The surface we are looking at belongs to a cyclase from Actinomycetes. It runs along a helical stretch where hydrophobic side chains lie among charged ones, and takes in a little of the neighbouring strands and loops. A 92-residue minibinder covers it, mainly with two helices and its opening loop.

The target's sequence is: MRRGSAVGSAGTSAGTSGAGSRTGSRTVIVARIAPGAEPDVARVFAESDRTDLPQQLGVTERSLYSLGDAYVHLVEFDRSAEEAMAVAVGLPGFRDVSAQLQPHISPYLATWRSPADAQARCFYTYRPGSGPEVLA

The binder starts as: MFSPYFLFFAFFKAQIRNLARNARRRNTPASRREVRRLYRSFMRNIRKAVDEGGPGTTEEKLELADVMYEQFRPFDDTVPREVADLKRRIRR

The two are predicted to dock like this:
């Protein structure tokens, strides 16, 4: 009997990608959080993360951080973020989370006079096996 | 002035732009096939969400459809027809 996960057959197809490639991905969302809302936001995600939603999207880790009024959401997937999001857009559970966050989370970039985009741009990454990578 | 669903739409628009940008940069037959596959998945799931009364205003949904048209039309010749159909569904 195989001991590894049957889903995503670790390491096989992903190995055809470029050097230092992994099957997983990381997304960082930055927004504004209302004062004292951290427990409410954590409850929204804790309830959602107890459903099948993380498994449907391939979530392997989620951490939420705040610093002052800044909200940082780090999520990792076992697949590309684009593939996870193509599925997520059709899931009622994902839109329910988004709706429940509305009282607590608002755009951060509006105060910087930038395009309304909550996803932080990764411009540098390092992994011991792949070494330094400066991204455009 | 922001929508109750601003993160929802911003997130999907960002991922669609990233997908198209990365495929243009790599510019290989395999990367272009992957974009078409993911486009079809996005379209199928967005259509389902719209039919189920998904979140957001008509204008927010039409903006997402415009981003799909702009970013995906170089990769799949069905995009104009499918986006036009999606917009009809949104306006219904």
């Amino acid at each position: 009997m195989r001991r590894g996960s049957a889903v995503g057959s670790a390491g096989t197809s992903a190995g055809t990608s470029g050097a230092g490639s992994r099957t997983g991905s990381r997304t960082v969302i930055v927004a504004r959080i209302a004062p004292g809302a951290e427990p409410d936001v954590a409850r929204v995600f804790a309830e959602s993360d107890r459903t099948d939603l993380p498994q449907q999207l391939g979530v392997t880790e989620r951490s939420l951080y705040s610093l002052g009024d800044a909200y940082v959401h780090l999520v990792e997937f076992d697949r590309s973020a684009e593939e996870a999001m193509a599925v997520a857009v059709g899931l009622p559970g994902f839109r329910d989370v988004s709706a429940q966050l509305q009282p607590h989370i608002s755009p951060y970039l509006a105060t910087w006079r930038s395009p309304a985009d909550a996803q932080a741009r990764c411009f540098y990454t390092y992994r011991p096996g792949s070494g330094p990578e400066v991204l455009a | 002035m922001f929508s109750p669903y601003f993160l929802f739409f911003a997130f999907f628009k960002a991922q669609i732009r990233n997908l198209a940008r990365n495929a243009r940069r790599r510019n290989t037959p395999a990367s272009r096939r992957e974009v078409r596959r993911l486009y079809r998945s996005f379209m199928r799931n967005i259509r389902k969400a719209v039919d189920e009364g998904g979140p957001g205003t008509t204008e927010e949904k039409l903006e997402l459809a415009d981003v799909m048209y702009e970013q995906f039309r170089p990769f799949d010749d069905t995009v104009p027809r499918e986006v036009a159909d999606l917009k009809r569904r949104i306006r219904r």

Every structure here is predicted, and every verdict on binding is computed from those models rather than measured. We compare each variant with the reference, the best design so far, beginning with the starting sequence. Mutations are always in the binder, and the residues they touch are the target's.

We begin in the first helix, with Phe11 to Leu, Gln15 to Lys and Asn22 to His. Phe11 rests against the target's Thr27, Ile29, Met85 and Phe94, Gln15 touches Met85 and hydrogen-bonds to Gln119, and Asn22 grazes Glu82. Predicted affinity decreases sharply. The binder has no reliable placement, so we cannot tell which mutation is responsible.

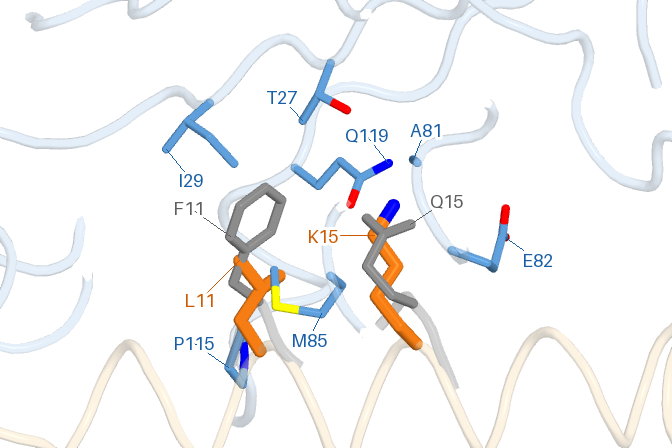
Gln15 to Lys and Phe11 to Leu near Ile29, Met85 and Gln119, with old side chains gray, new ones orange and target residues blue. Throughout, dashed lines are the polar contacts of just the one model drawn; the text follows the consensus of the predictions, so the two can differ.

Next come Pro4 to Ala, Lys48 to Gln and Ala49 to Glu. Pro4, in the opening loop, touches the target's Gln102. In the second helix, Lys48 has no lasting partner and Ala49 brushes Val89, Gly90 and Arg95. This variant comes out far behind in the prediction. Its position is uncertain; a looser loop or the new carboxylate might be to blame.

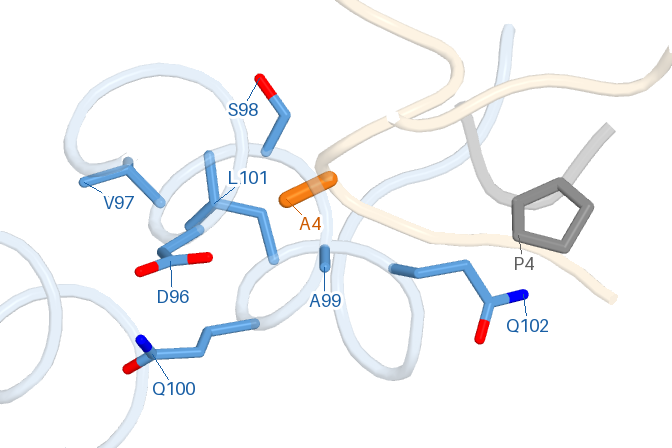
Pro4 to Ala, overlaid on the reference pose near the target's Ser98, Ala99 and Gln102.

Now take Phe12 to Arg alone. This ring in the first helix lies on the target's Met85, Ala88, Val89 and Phe94. The variant is expected to be a much weaker binder. No convincing complex emerges, probably because burying a charge among these hydrophobic groups means giving up water for little in return.

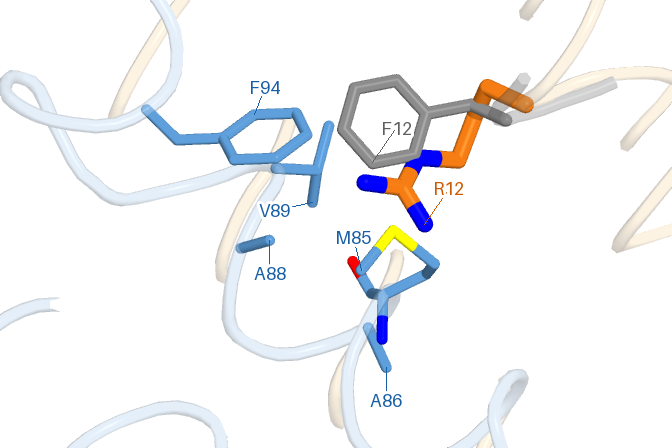
Phe12 to Arg, overlaid on the reference pose beside the target's Met85, Val89 and Phe94.

At the same position, facing the same patch, we have Phe12 to Ile. Predicted affinity increases greatly, and this becomes the reference. Ile12 touches Met85 and Val89, while the binder's Phe8 leaves the target's Ser98 and its Phe11 leaves Phe94. A compact, branched side chain may simply fit better than a ring, even though it reaches less of the target.

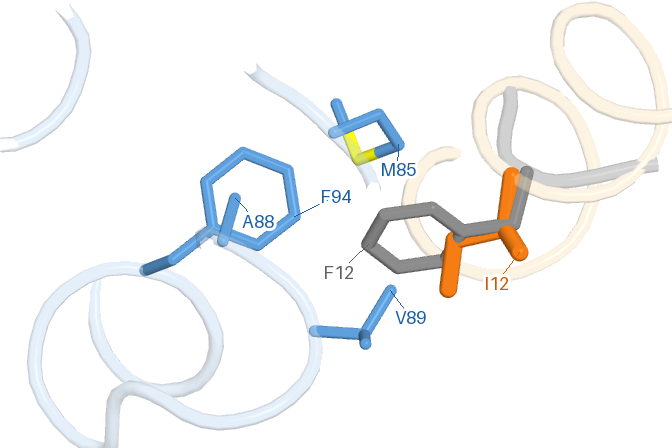
Phe12 to Ile among the target's Met85, Ala88, Val89 and Phe94.

In the second helix, consider Asn45 to His. Asn45 hydrogen-bonds to the backbone of the target's Ala86 and lies against Val89 and Gly90. The prediction puts this variant far behind. Histidine keeps the hydrogen bond and Val89 but loses Gly90, and the salt bridge from the binder's Glu52 to the target's Arg95 disappears. The ring may be too bulky so close to the backbone.

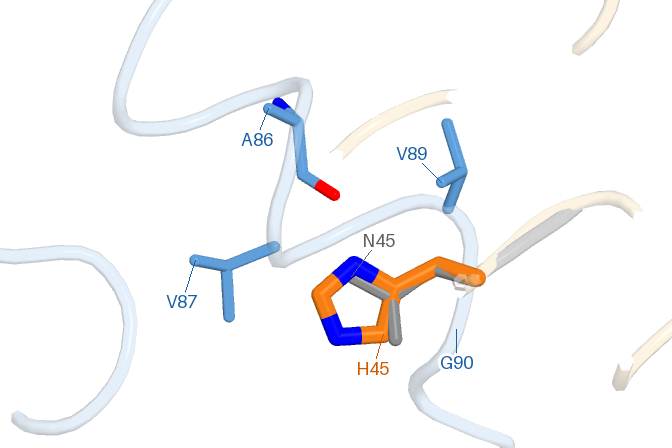
Asn45 to His beside the target's Ala86, Val89 and Gly90.

Leu19 to Met changes a residue of the first helix that leans on the target's Glu82. Predicted affinity decreases. Methionine touches the same glutamate, so the contacts do not explain the difference.

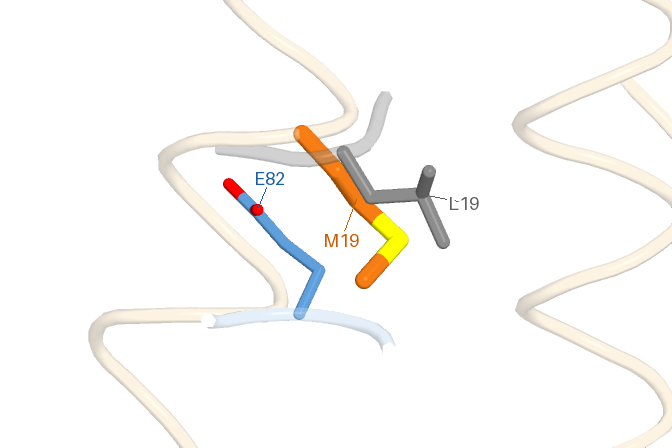
Leu19 to Met next to the target's Glu82.

Earlier in that helix, Phe8 to Met replaces a ring lying against the target's Phe94 and Arg95. Predicted affinity is essentially unchanged, and we keep Phe8. Methionine holds on to both partners and adds Ser98, which suggests that a flexible hydrophobic chain can do this job too.

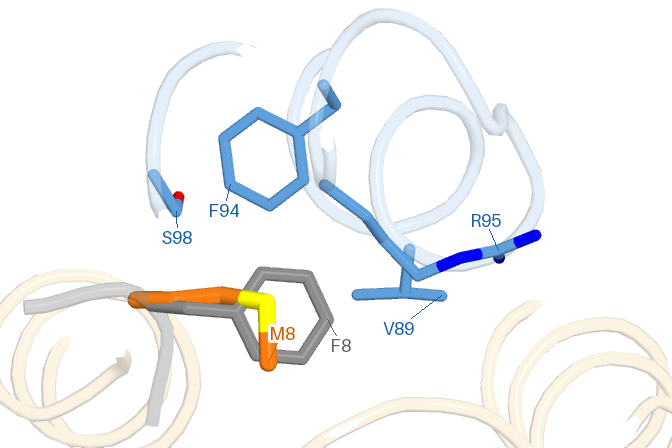
Phe8 to Met with the target's Phe94, Arg95 and Ser98.

Now combine Phe6 to Asn, Ile12 to Arg and Asn18 to Asp, all in the first helix. Phe6 covers the target's loop at Ile105, Ser106 and Pro107, Ile12 meets Met85 and Val89, and Asn18 skims Glu82 and Gln119. We expect a much weaker binder, and the model cannot settle on a placement. Arg12 is the natural suspect given its effect alone, though the other mutations may contribute.

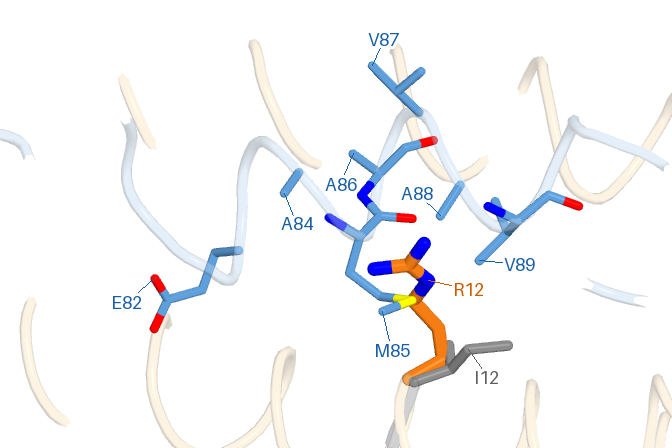
Ile12 to Arg, overlaid on the reference pose near the target's Met85 and Val89.

Phe42 to Met takes us back to the second helix, where the ring spans the target's Met85, Ala86 and Val89. Predicted affinity decreases steeply. Methionine retains only Ala86, and the binder's Glu52 loses its salt bridge. Its Phe8 and Phe11 gain contacts, but apparently these cannot replace the ring's broad coverage here.

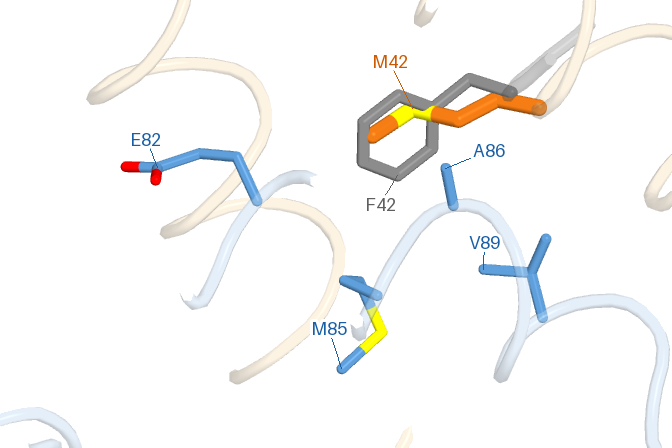
Phe42 to Met facing the target's Met85, Ala86 and Val89.

The same Phe42 to Met now comes with Phe11 to Thr and Ile46 to Tyr. In the reference, Phe11 touches the target's Thr27, Ile29, Met85 and Gln119, and Ile46 touches Val89. This variant comes out about level in the prediction and is not kept. Thr11 reaches only Ile29, Met42 only Ala86, and Tyr46 stays on Val89. One or both companions seem to offset Met42, so a mutation's cost can depend on its neighbours.

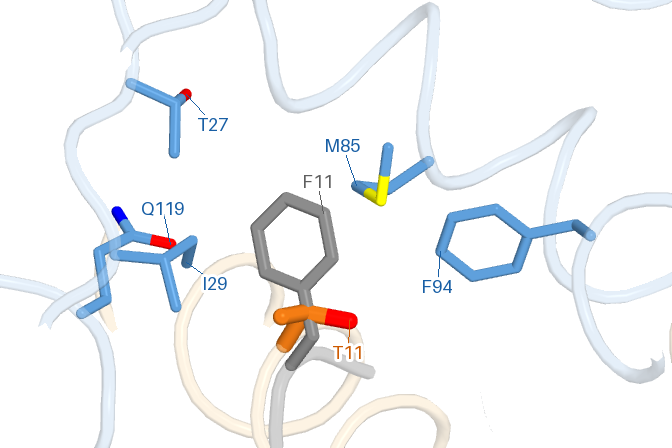
Phe11 to Thr near the target's Thr27, Ile29 and Met85.

Consider Phe2 to Leu, Arg17 to Tyr and Lys48 to Leu. Phe2, in the opening loop, lies on the target's Ser106 and Pro107, Arg17 has no regular partner, and Lys48 just reaches Gly90. Predicted affinity holds steady, and the reference stays. Leu2 keeps the same partners, Tyr17 grazes Pro115 and Leu48 makes no lasting contact, so these positions appear tolerant.

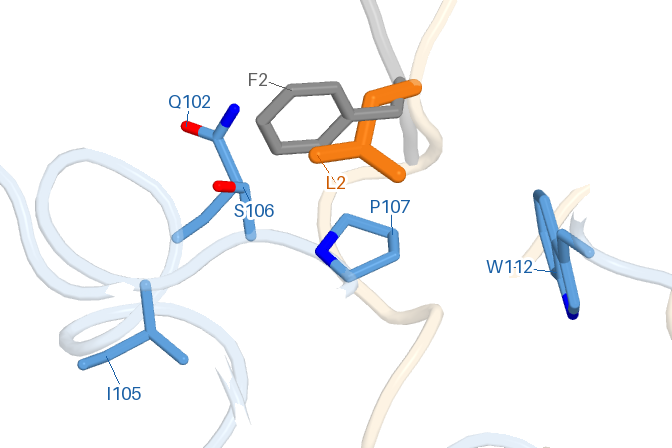
Phe2 to Leu beside the target's Ser106 and Pro107.

With Phe42 to Leu we return to the ring over the target's Met85, Ala86 and Val89. The variant is expected to be a weaker binder. Leucine keeps Met85 and Val89 but lets go of Ala86. It preserves more of the ring's footprint than methionine does alone, which may be why it costs less.

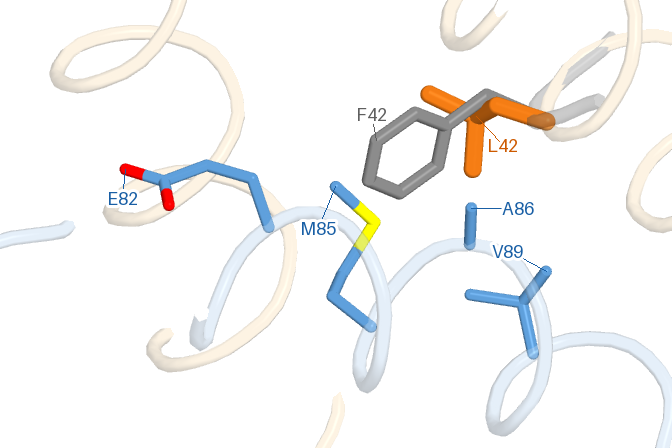
Phe42 to Leu against the target's Met85, Ala86 and Val89.

Next we have Pro4 to Thr, Ile12 to Tyr and Asn18 to Tyr. Pro4 meets the target's Gln102, Ile12 sits on Met85 and Val89, and Asn18 lightly touches Glu82 and Gln119. The variant falls far behind in the prediction, with no dependable pose. Returning a ring to position 12 could be the trouble, but that mutation is not isolated.

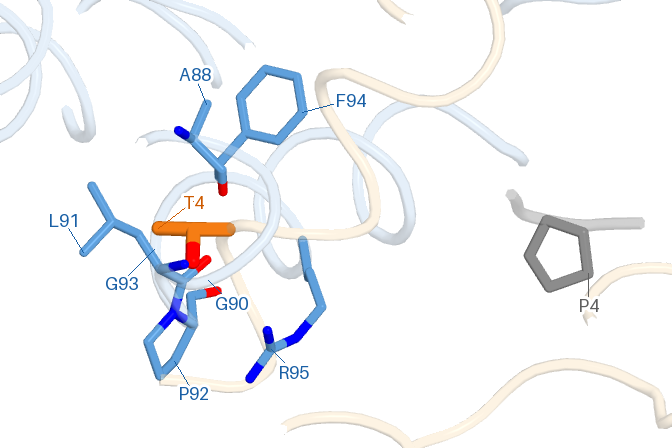
Pro4 to Thr, overlaid on the reference pose, with the target's Gly90, Phe94 and Arg95.

Asn18 to Tyr also appears with Arg25 to Phe and Asn45 to Val. Asn18 and Arg25 only graze the target, the latter at Ala136, while Asn45 bonds to the backbone of Ala86. There is a large decrease in predicted affinity, and the binder's placement is unresolved. Valine's side chain cannot make that hydrogen bond, which is one plausible cause.

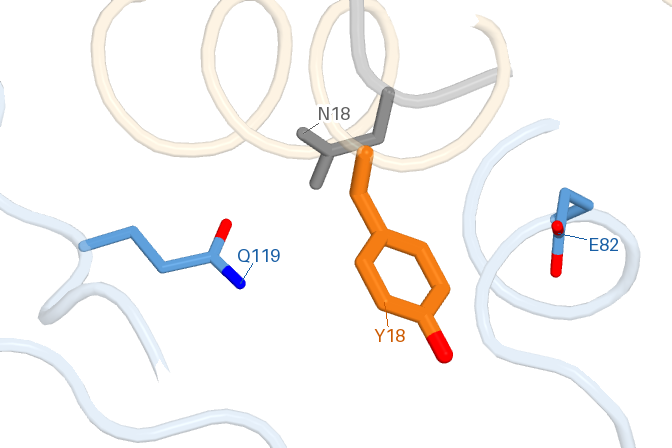
Asn18 to Tyr near the target's Glu82 and Gln119.

Now take Tyr5 to Met, Lys13 to Ser and Asn45 to Gln. Tyr5 rests on the target's Ser98 and Ala99, Lys13 brushes Pro115, and Asn45 has its bond to Ala86. This is expected to be a far weaker binder. The pose moves, bringing Met5 to Arg95 and Ser13 to Ala116, and drawing the binder's Phe11 away from the target's strands. Gln45 loses the hydrogen bond, perhaps because it is too long, though all three mutations could play a part.

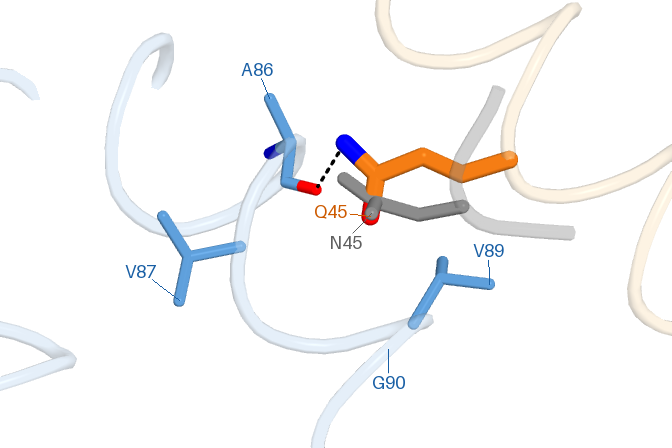
Asn45 to Gln by the target's Ala86, Val87 and Val89.

In the first helix, we combine Phe6 to Trp, Phe11 to Tyr and Ile12 to Val. Phe6 covers the target's Ile105 to Pro107, Phe11 reaches from the strands to Met85 and Gln119, and Ile12 meets Met85 and Val89. The prediction is roughly a tie, so the reference stands. Trp6 and Val12 keep those partners, and Tyr11 trades Gln119 for Phe94. Similar chemistry seems to preserve the fit.

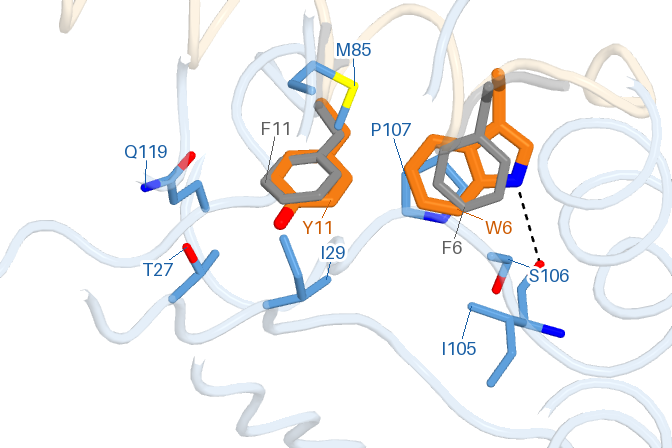
Phe11 to Tyr and Phe6 to Trp with the target's Ile29, Met85, Ile105 and Pro107.

Phe42 to Asn puts a small amide where the ring covers the target's Met85, Ala86 and Val89. Predicted affinity decreases greatly. Asn42 touches only Met85, the binder shifts, and its Arg37 loses a salt bridge to the target's Glu83. A short polar group is probably a poor cover for this hydrophobic surface.

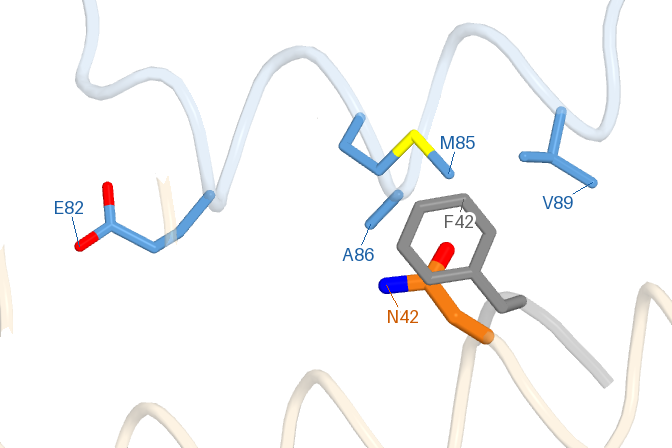
Phe42 to Asn opposite the target's Met85, Ala86 and Val89.

Now consider Phe6 to Trp, Phe11 to Leu and Ile46 to Tyr. Phe6 lies along the target's Ile105 to Pro107, Phe11 on Thr27, Ile29, Met85 and Gln119, and Ile46 on Val89. This variant comes out ahead in the prediction and becomes the reference. Trp6 keeps the loop and adds Ala118, Leu11 touches only Ile29, and Tyr46 remains on Val89. The wider tryptophan ring may help, but the gain belongs to the combination. The binder's Glu52 loses its salt bridge here too, so that pairing appears dispensable.

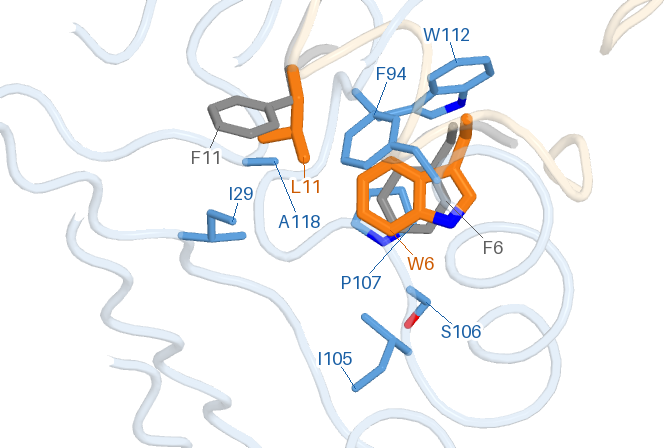
Phe6 to Trp and Phe11 to Leu near the target's Ile29, Ile105, Pro107 and Ala118.

On this reference we try Phe8 to Trp, Arg37 to Met and Leu38 to Val. Phe8 touches the target's Val89, Phe94 and Arg95, with a backbone hydrogen bond to Ser98. In the second helix, Arg37 forms a salt bridge with Glu83, which Leu38 also touches. Predicted affinity decreases. Trp8 lies against Val89, Phe94 and Ser98 without the hydrogen bond, Met37 has no stable partner, and Val38 moves to Glu82. The missing polar contacts may account for the decline, though we cannot separate the mutations.

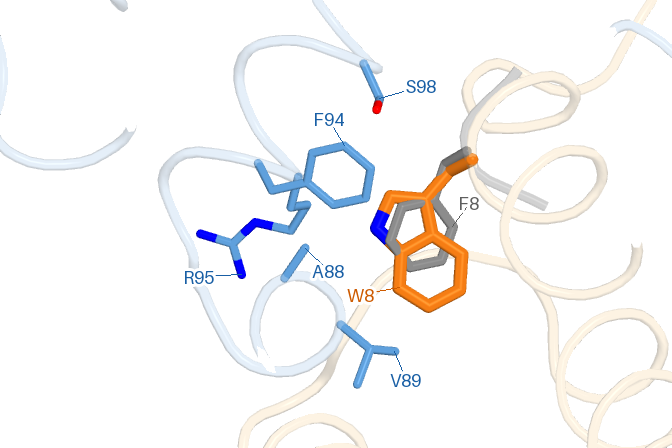
Phe8 to Trp among the target's Val89, Phe94, Arg95 and Ser98.

The best design overall therefore carries Phe12 to Ile together with Phe6 to Trp, Phe11 to Leu and Ile46 to Tyr. Its interface is confidently modelled, and it is expected to be a much stronger binder than the start.

Its sequence is: MFSPYWLFFALIKAQIRNLARNARRRNTPASRREVRRLYRSFMRNYRKAVDEGGPGTTEEKLELADVMYEQFRPFDDTVPREVADLKRRIRR

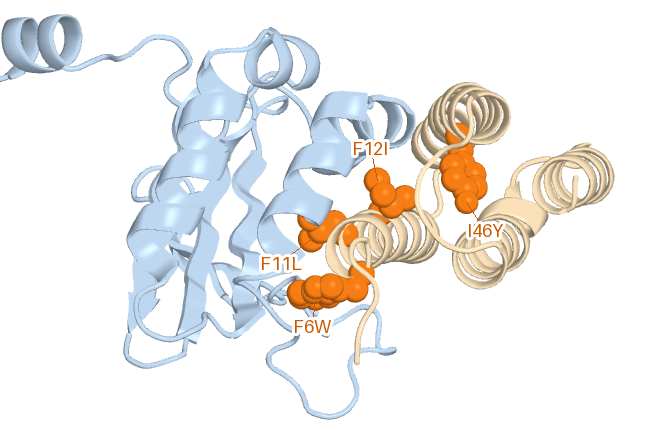
The final complex, with the target pale blue, the binder pale orange and side chains that differ from the start as orange spheres.

So what does this target want? The predictions favor well-fitted hydrophobic cover for its Met85, Ala86 and Val89. On the binder, that means a compact, branched residue at 12, with isoleucine best supported, and phenylalanine at 42. Around them, the predictions favor an aromatic ring at 6 against the target's Ile105 to Pro107, and phenylalanine or methionine at 8 against its Phe94. Position 11 need not be aromatic: leucine serves there alongside the binder's Trp6 and Tyr46.

Among polar contacts, the predictions favor asparagine at 45, bonded to the backbone of the target's Ala86. The best design also keeps Gln15 paired with the target's Gln119 and Arg37 with its Glu83, though neither is tested alone. They argue against arginine or a bulky ring at 12, methionine at 19, replacing Asn45, and giving up the ring at 42 without compensating changes nearby.